A minibinder against a bacterial Knr4/Smi1-like domain-containing protein

Target sequence: MAKNADESAVAEAVERLKSLAEEVEDLTVEFSKPVTAAEVAKLEKKFKLKLPPSYVHFIRTYGTFKVLHGGRELIGMEEPGFLRAAAPDASDAVNGDDPDVEEAINEALFFQRADDDAVDNFWCFNPRDVTPEGEMGVVGYYHDETFELPQLLGTKNARHFRAFPAHIVEVIDELIENFAEA

Starting binder sequence: SLFLLIYIKRLKELLTEEQIKNLEELIKNPEEAKKMAAKKGMTPEEQEDFIIFVQTMLSGKASPELERIAKNHKKIVIVLAKVIEELAKQN

The predicted pose of the binder on its target:
């Protein structure tokens, strides 16, 4: 039930994005070839973990995509990689002394690059924040800030788990809003 | 940037309603907010960036200054955490 609803929400968001690109001058959406099951298995073997099912469904259906406007990349999905390999100096500006935070950074798996005016800004899966169904919480790494960790702001009370479907819908819809509010 | 706007909006989701109210009240008095940021080591320019960051987080609306703020993002988050803690002690 929830998985099917999430897939529908993502499909609808992708269609809204494609429609926007048809209406906005110099806005392009580029999709790769859909990723094969064998390619997913290779990634999972490389990282020694199972990728979130919703993310796997996405790349198996659409591949990866990027959105450009006037030559500037607004959204850029990438082949997953360890955050630490792409950003060797990654740290948490507030909780860098906490070994659990350091371990989470070392395990973080980016899947999406931020816009092209930011150095090493990524959205990542947090393998330490996994549902029984295999969905992973998405965290942002922005220029020496690694996670939406409750302890970052002095609270452990509210944790807003956000898996890939809700994340990608929000990214797409925020992009659409940007062009509507111009 | 789109990433920064989404990232900032998601930081608000990590705050309790009390913490949000405290920040909303603080930002109504920008000179007091700047004084708190100054006590945490921010220069006058950094104080302005701190105010814009908090306003963006609370409102969810983009600001033309977001790209400029990116250069101070790390320091702003550190100061924000300290300000939130200090405001909690005052209440």

Nothing was measured at the bench, and every structure and outcome here is a computer prediction.

1. The first variant of the binder carried tryptophan in place of Leu2, valine in place of Ala70 and isoleucine in place of His73. Together they were predicted to be neutral, so the starting design remained the baseline. Trp2 kept the leucine's contacts with target Ile75, Glu174 and Leu175 and added Leu74 and Asn178, while Val70 reached target His143. Ile73 still lay against target Tyr142 but lost the histidine's hydrogen bond to that residue's backbone and its contact with Glu145. Gains and losses may have cancelled, or each may have mattered little.

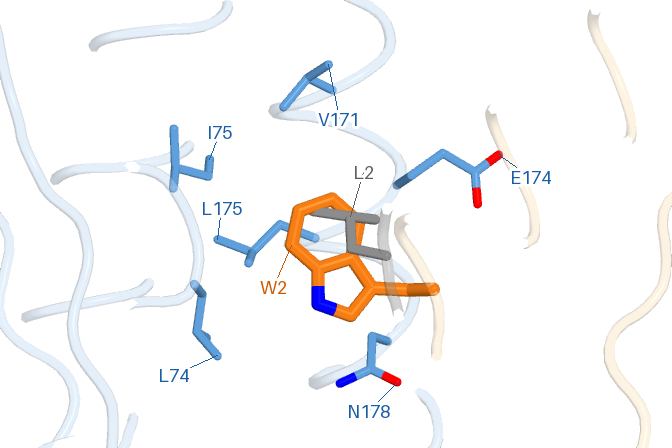
Tryptophan (orange) in place of binder Leu2 (gray), with target residues in blue, including Leu74, Ile75, Glu174, Leu175 and Asn178. Throughout, dashed lines are the polar contacts of just the one model drawn; only those that persist from model to model count as bonds in the text.

2. This variant had leucine in place of Phe3, proline in place of Arg10 and aspartate in place of Glu67. It underperformed severely in silico and was dropped. In the baseline, binder Phe3 nestled among target Ala114, Asn121 to Trp123 and Gly140 to Tyr142, Arg10 formed a salt bridge with target Glu170, and Glu67 sat near the like charge of target Asp117. The variant could not be placed reliably, leaving its contacts unknown. Losing the aromatic ring and putting proline into the first helix were both plausible causes.

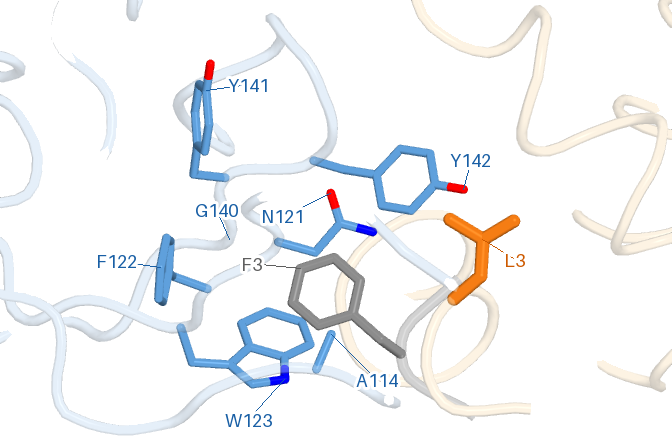
Leucine in place of binder Phe3, overlaid on the earlier design's pose, with target Ala114, Phe122, Trp123 and Tyr142.

3. With phenylalanine in place of His73, the modelled interface improved, and this variant became the baseline. The histidine, in the binder's sixth helix, had touched target Tyr142 and Glu145 and hydrogen-bonded to the Tyr142 backbone. Phenylalanine retained only the packing against Tyr142. A nonpolar ring apparently suited that tyrosine well enough to outweigh the lost hydrogen bond.

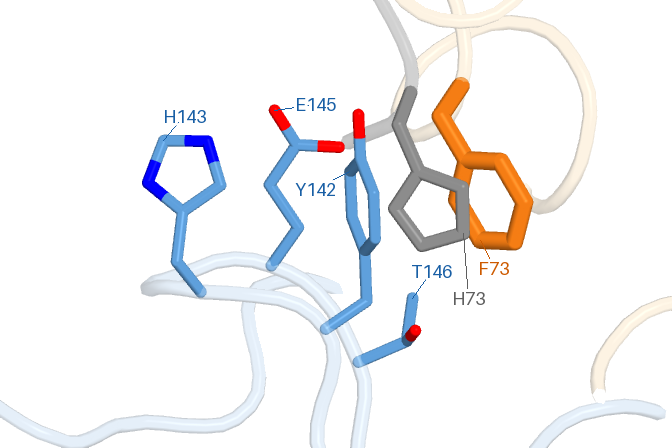
Phenylalanine in place of binder His73, beside target Tyr142, His143, Glu145 and Thr146.

4. Tyrosine in place of Ser1, tyrosine in place of Arg10 and methionine in place of Leu11 were jointly predicted to be deleterious, and none was kept. Binder Tyr10 preserved the arginine's packing on target Trp123 and its hydrogen bond to His167, but could not form the salt bridge with Glu170. Tyr1 lost the serine's hydrogen bond to target Asp115, and Met11, like the leucine, only grazed the target. The missing charge at position 10 was a reasonable suspect, though it was not isolated.

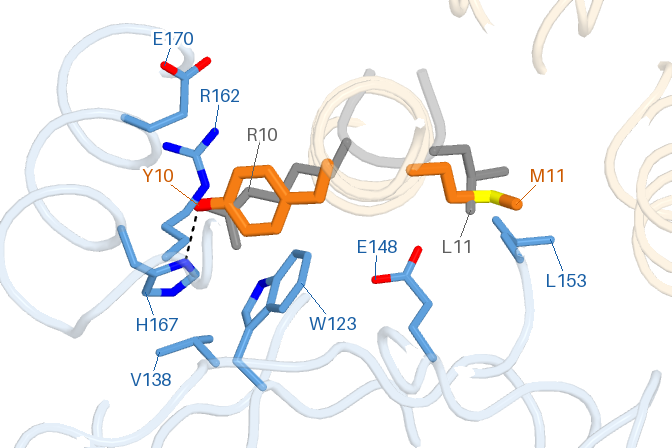
Tyrosine in place of binder Arg10 and methionine in place of Leu11, with target Trp123, Glu148, Leu153, His167 and Glu170.

5. Lysine in place of Ala70 performed about as well as the baseline in silico and was not adopted. The alanine, in the binder's fifth helix, had made a backbone hydrogen bond to target Tyr142, whereas lysine formed salt bridges with target Asp116 and Asp117. Surface ion pairs compete with water, which may explain why they brought no clear gain.

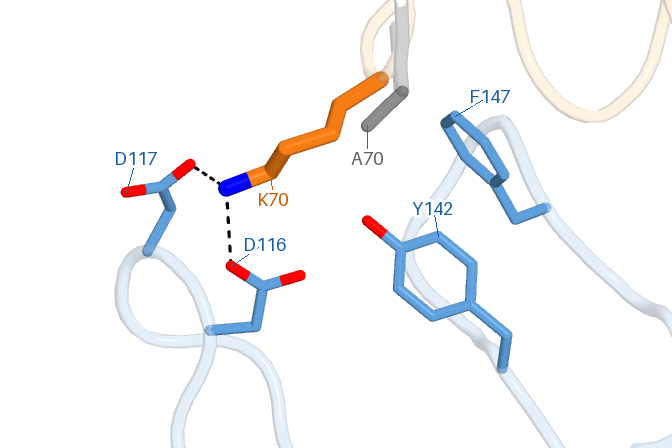
Lysine in place of binder Ala70, near target Asp116, Asp117 and Tyr142.

6. The variant with valine in place of Leu80 was expected to be a weaker binder, and the baseline stood. From the binder's sixth helix, leucine had reached target Leu153, but the shorter valine made no consistent contact with the target. This hydrophobic pairing seemed to depend on side-chain length, although valine's poorer fit to helices could also have contributed.

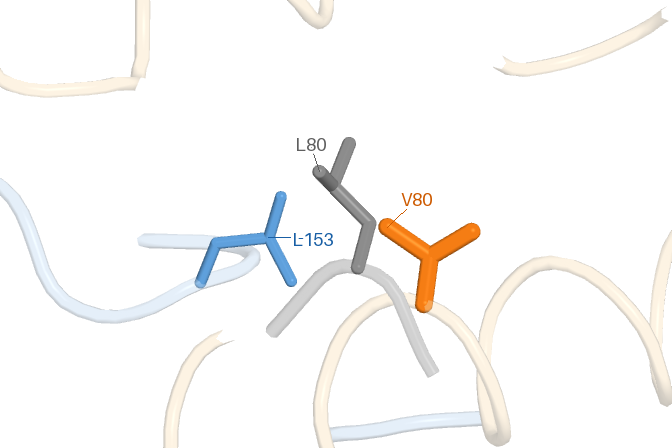
Valine in place of binder Leu80, with target Leu153.

7. With alanine in place of Arg10, the modelled interface deteriorated sharply, and the substitution was discarded. Arginine had lain against target Trp123, Arg162 and His167, hydrogen-bonding to His167 and pairing with Glu170. Alanine merely brushed Arg162. Binder Lys9 picked up a salt bridge to target Glu170 without rescuing the design, and binder Glu13 lost its packing on target His160. The arginine's reach and charge thus appeared to be worth far more than any repulsion from the target's nearby Arg162.

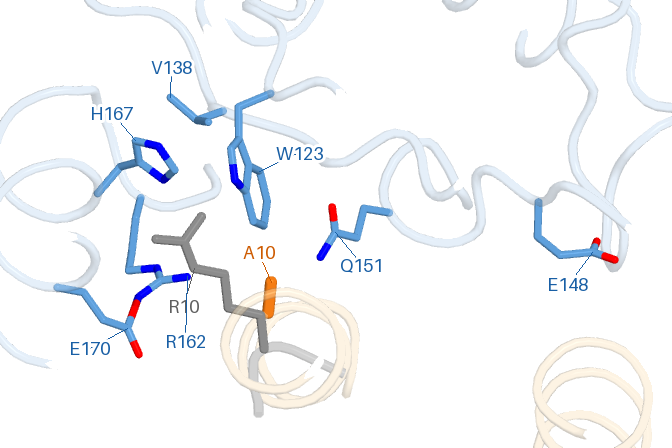
Alanine in place of binder Arg10, with target Trp123, Arg162, His167 and Glu170.

8. Glycine in place of Leu14 was predicted to be neutral, leaving the baseline unchanged. At the end of the binder's first helix, leucine had contacted target Leu149 and made a backbone hydrogen bond to Thr155. Glycine only skimmed target Pro150, Thr155 and His160. Either the leucine contributed little, or new contacts compensated: binder Tyr7 met target Tyr142, and binder Glu13 gained a backbone hydrogen bond to target His160.

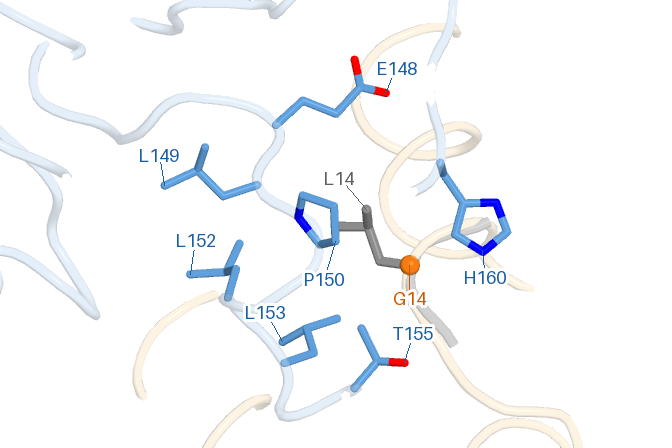
Glycine in place of binder Leu14, near target Leu149, Pro150, Thr155 and His160.

9. A variant carrying isoleucine in place of Glu13 underperformed in silico and was set aside. Isoleucine still rested on target His160, but the glutamate's hydrogen bond to that residue and its salt bridge with target Arg162 were gone. This basic patch seemed to call for a polar, negatively charged partner.

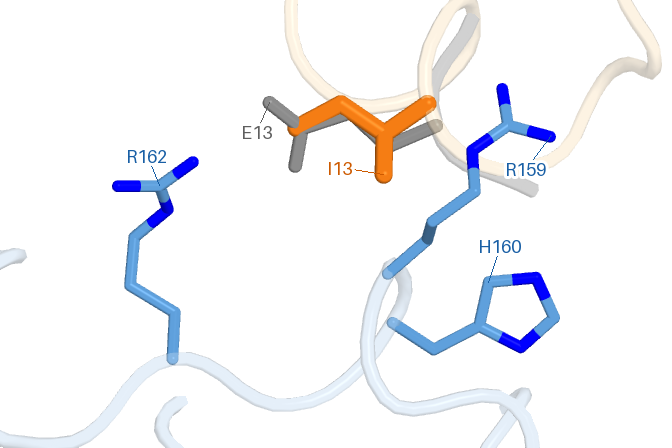
Isoleucine in place of binder Glu13, beside target Arg159, His160 and Arg162.

10. Arginine in place of Phe73 was predicted to be deleterious, so phenylalanine stayed. The arginine maintained contact with target Tyr142 and added salt bridges to target Asp144 and Glu148, so the contacts alone did not explain the result. Possibly a flexible, charged side chain covered the tyrosine less well than a rigid ring, and paid more to shed its water.

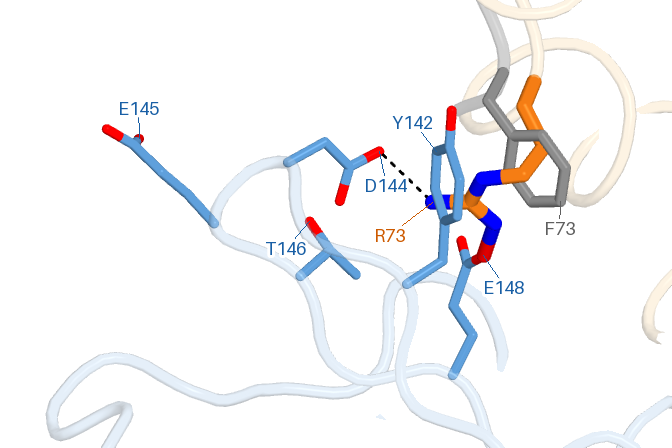
Arginine in place of binder Phe73, with target Tyr142, Asp144 and Glu148.

11. Threonine in place of Tyr7 gave a design expected to bind more weakly, and it was not retained. From the binder's first helix, tyrosine had spanned target Trp123, Gly140 and Glu148 and hydrogen-bonded to both the backbone and side chain of Thr146. Threonine kept only a glancing contact with Trp123. Packing and hydrogen bonds vanished together, so this variant could not show which mattered more.

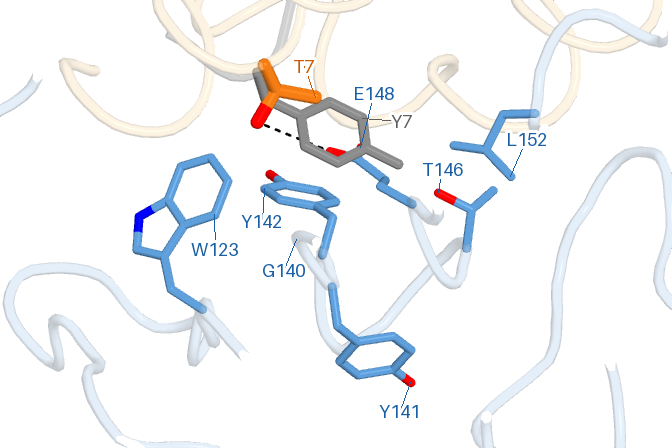
Threonine in place of binder Tyr7, with target Trp123, Gly140, Thr146 and Glu148.

12. The next variant combined glycine in place of Leu2, leucine in place of Ile6 and methionine in place of Tyr7. The modelled interface deteriorated, and the baseline was kept. Binder Gly2 gave up the packing on target Glu174 and Leu175. Leu6 held the isoleucine's contacts with target Trp123, Val171 and Glu174 and added Glu170. Met7 lay against target Trp123, Gly140 and Tyr142 but no longer engaged Thr146 or Glu148. The losses at positions 2 and 7 were the likelier causes, but could not be separated.

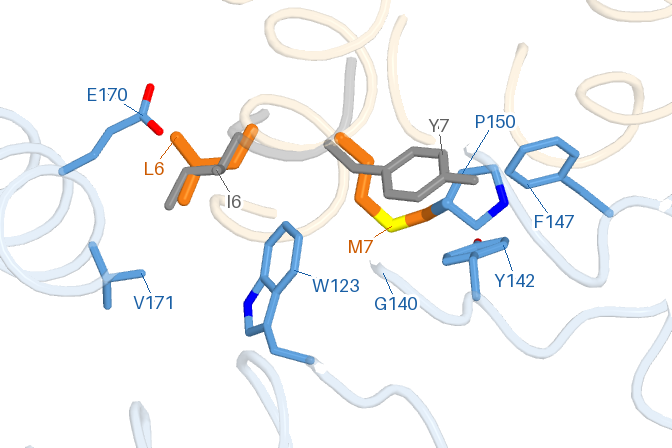
Methionine in place of binder Tyr7 and leucine in place of Ile6, with target Trp123, Gly140, Tyr142, Glu170 and Val171.

13. Alanine in place of Arg10, histidine in place of Leu14 and arginine in place of Phe73 were together predicted to be strongly deleterious and were rejected. Binder Ala10 again lost the contacts with target Trp123, His167 and Glu170. His14 touched target Phe161 instead of Leu149 and Thr155, and Arg73 paired with target Asp144 and Glu145. The substitutions at positions 10 and 73 had each underperformed alone, so little could be inferred about the histidine.

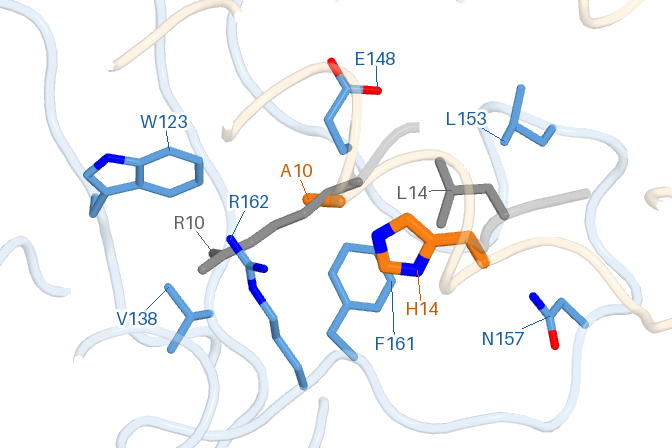
Histidine in place of binder Leu14 and alanine in place of Arg10, with target Trp123, Phe161 and Arg162.

14. The variant with tyrosine in place of Leu14 outperformed the baseline in silico and replaced it. Tyrosine kept the contact with target Leu149 and extended over Glu148, Pro150 and Arg159. It also hydrogen-bonded to target Glu148 and Arg159, while its backbone bond moved from Thr155 to Asn157. A broad ring with a polar tip probably suited this mixed surface, which leucine had used only sparingly. Contacts shifted elsewhere too, including a new salt bridge from binder Lys9 to target Glu170.

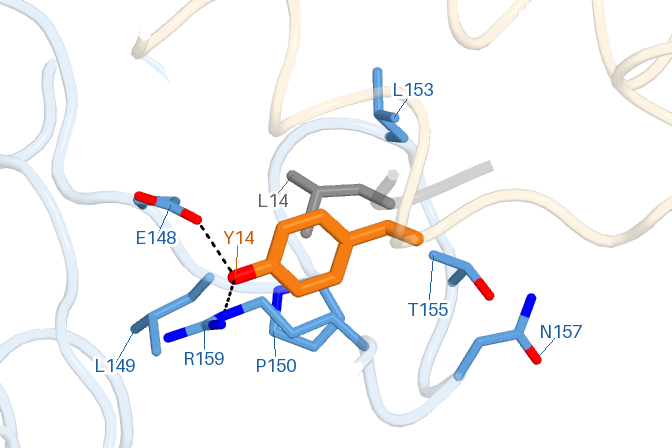
Tyrosine in place of binder Leu14, among target Glu148, Leu149, Pro150, Asn157 and Arg159.

15. With phenylalanine in place of Leu5, histidine in place of Phe73 and leucine in place of Val77, the design was expected to be a weaker binder and was not carried forward. Binder Phe5 settled against target Glu174, which leucine had hardly reached. His73 kept target Tyr142 but lost Thr146, Leu77 left target Leu152, and binder Tyr7 lost its hold on target Trp123 and Thr146. Undoing the favorable substitution at position 73 may have accounted for part of the decline.

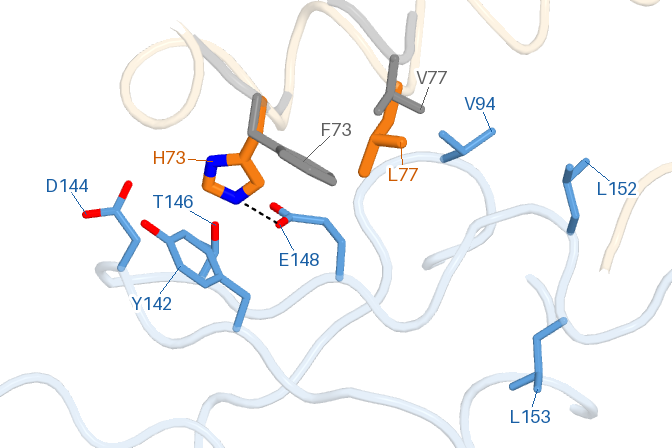
Histidine in place of binder Phe73 and leucine in place of Val77, with target Val94, Tyr142, Thr146 and Leu152.

16. Leucine in place of Val77, on its own, underperformed in silico, and valine was retained. The side chain, in the binder's sixth helix, exchanged its contact with target Leu152 for one with Thr146. Binder Tyr7 also lost its packing on target Trp123, and binder Tyr14 its hydrogen bonds to target Glu148 and Asn157. The extra bulk seemed to unsettle neighboring parts of the interface.

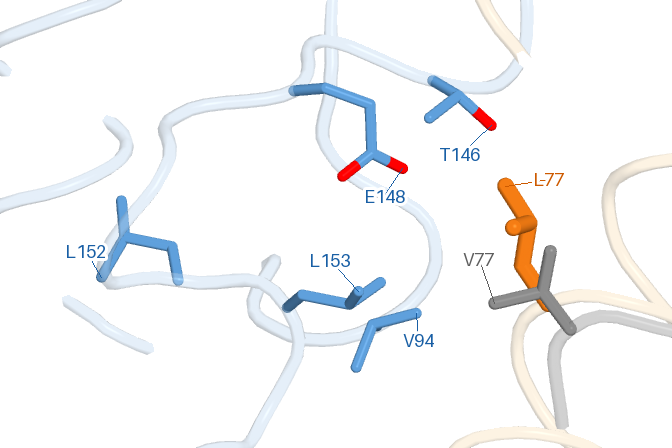
Leucine in place of binder Val77, near target Thr146, Glu148 and Leu152.

17. This variant carried phenylalanine in place of Leu5, phenylalanine in place of Tyr7 and lysine in place of Ala70. The combination was predicted to be beneficial and became the baseline. Binder Phe5 made fuller contact with target Glu174. Phe7 lost the hydrogen bonds to target Thr146 and the contact with Tyr142, but packed among Trp123, Gly140, Thr146, Glu148 and Leu152, suggesting that the ring mattered more than the hydroxyl. Lys70 again paired with target Asp116 and Asp117, and binder Lys74 gained contacts with target Asp144 and Glu145. No single substitution could be credited, since Lys70 had been neutral on an earlier baseline and neither phenylalanine was tested alone.

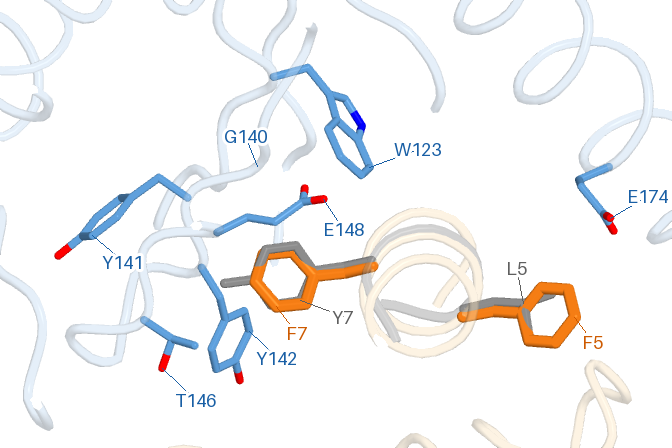
Phenylalanine in place of binder Tyr7 and of Leu5, with target Trp123, Gly140, Thr146, Glu148 and Glu174.

Variant 17 was the best design overall. It carried Phe5, Phe7, Tyr14, Lys70 and Phe73, far outperformed the starting design in silico, and had a confidently predicted interface.

Final binder sequence: SLFLFIFIKRLKEYLTEEQIKNLEELIKNPEEAKKMAAKKGMTPEEQEDFIIFVQTMLSGKASPELERIKKNFKKIVIVLAKVIEELAKQN

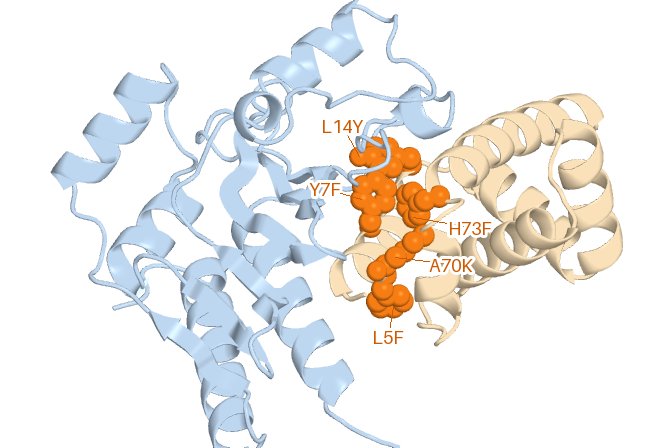
The whole final complex, with the target in pale blue, the binder in pale orange and the side chains that differ from the start as orange spheres.

The predictions favored a binder whose first helix laid aromatic and aliphatic side chains around target Trp123 and Tyr142. Binder Phe3, Ile6 and a ring at position 7 formed this core, although positions 3 and 6 were never varied alone. Farther along the helix, they favored arginine at position 10 facing target His167 and Glu170, glutamate at 13 facing target Arg162, and tyrosine at 14 spanning target Glu148 and Arg159. In the binder's sixth helix, the preference was for nonpolar residues of matched size: phenylalanine at 73 against target Tyr142, valine at 77 against target Leu152 and leucine at 80 against target Leu153.

Added salt bridges to the target's acidic loops were not enough by themselves, as lysine at binder position 70 was neutral alone and arginine at 73 was unfavorable. The predictions argued most clearly against removing binder Arg10, and also against a small residue at 7, a nonpolar one at 13, a longer one at 77 and a shorter one at 80.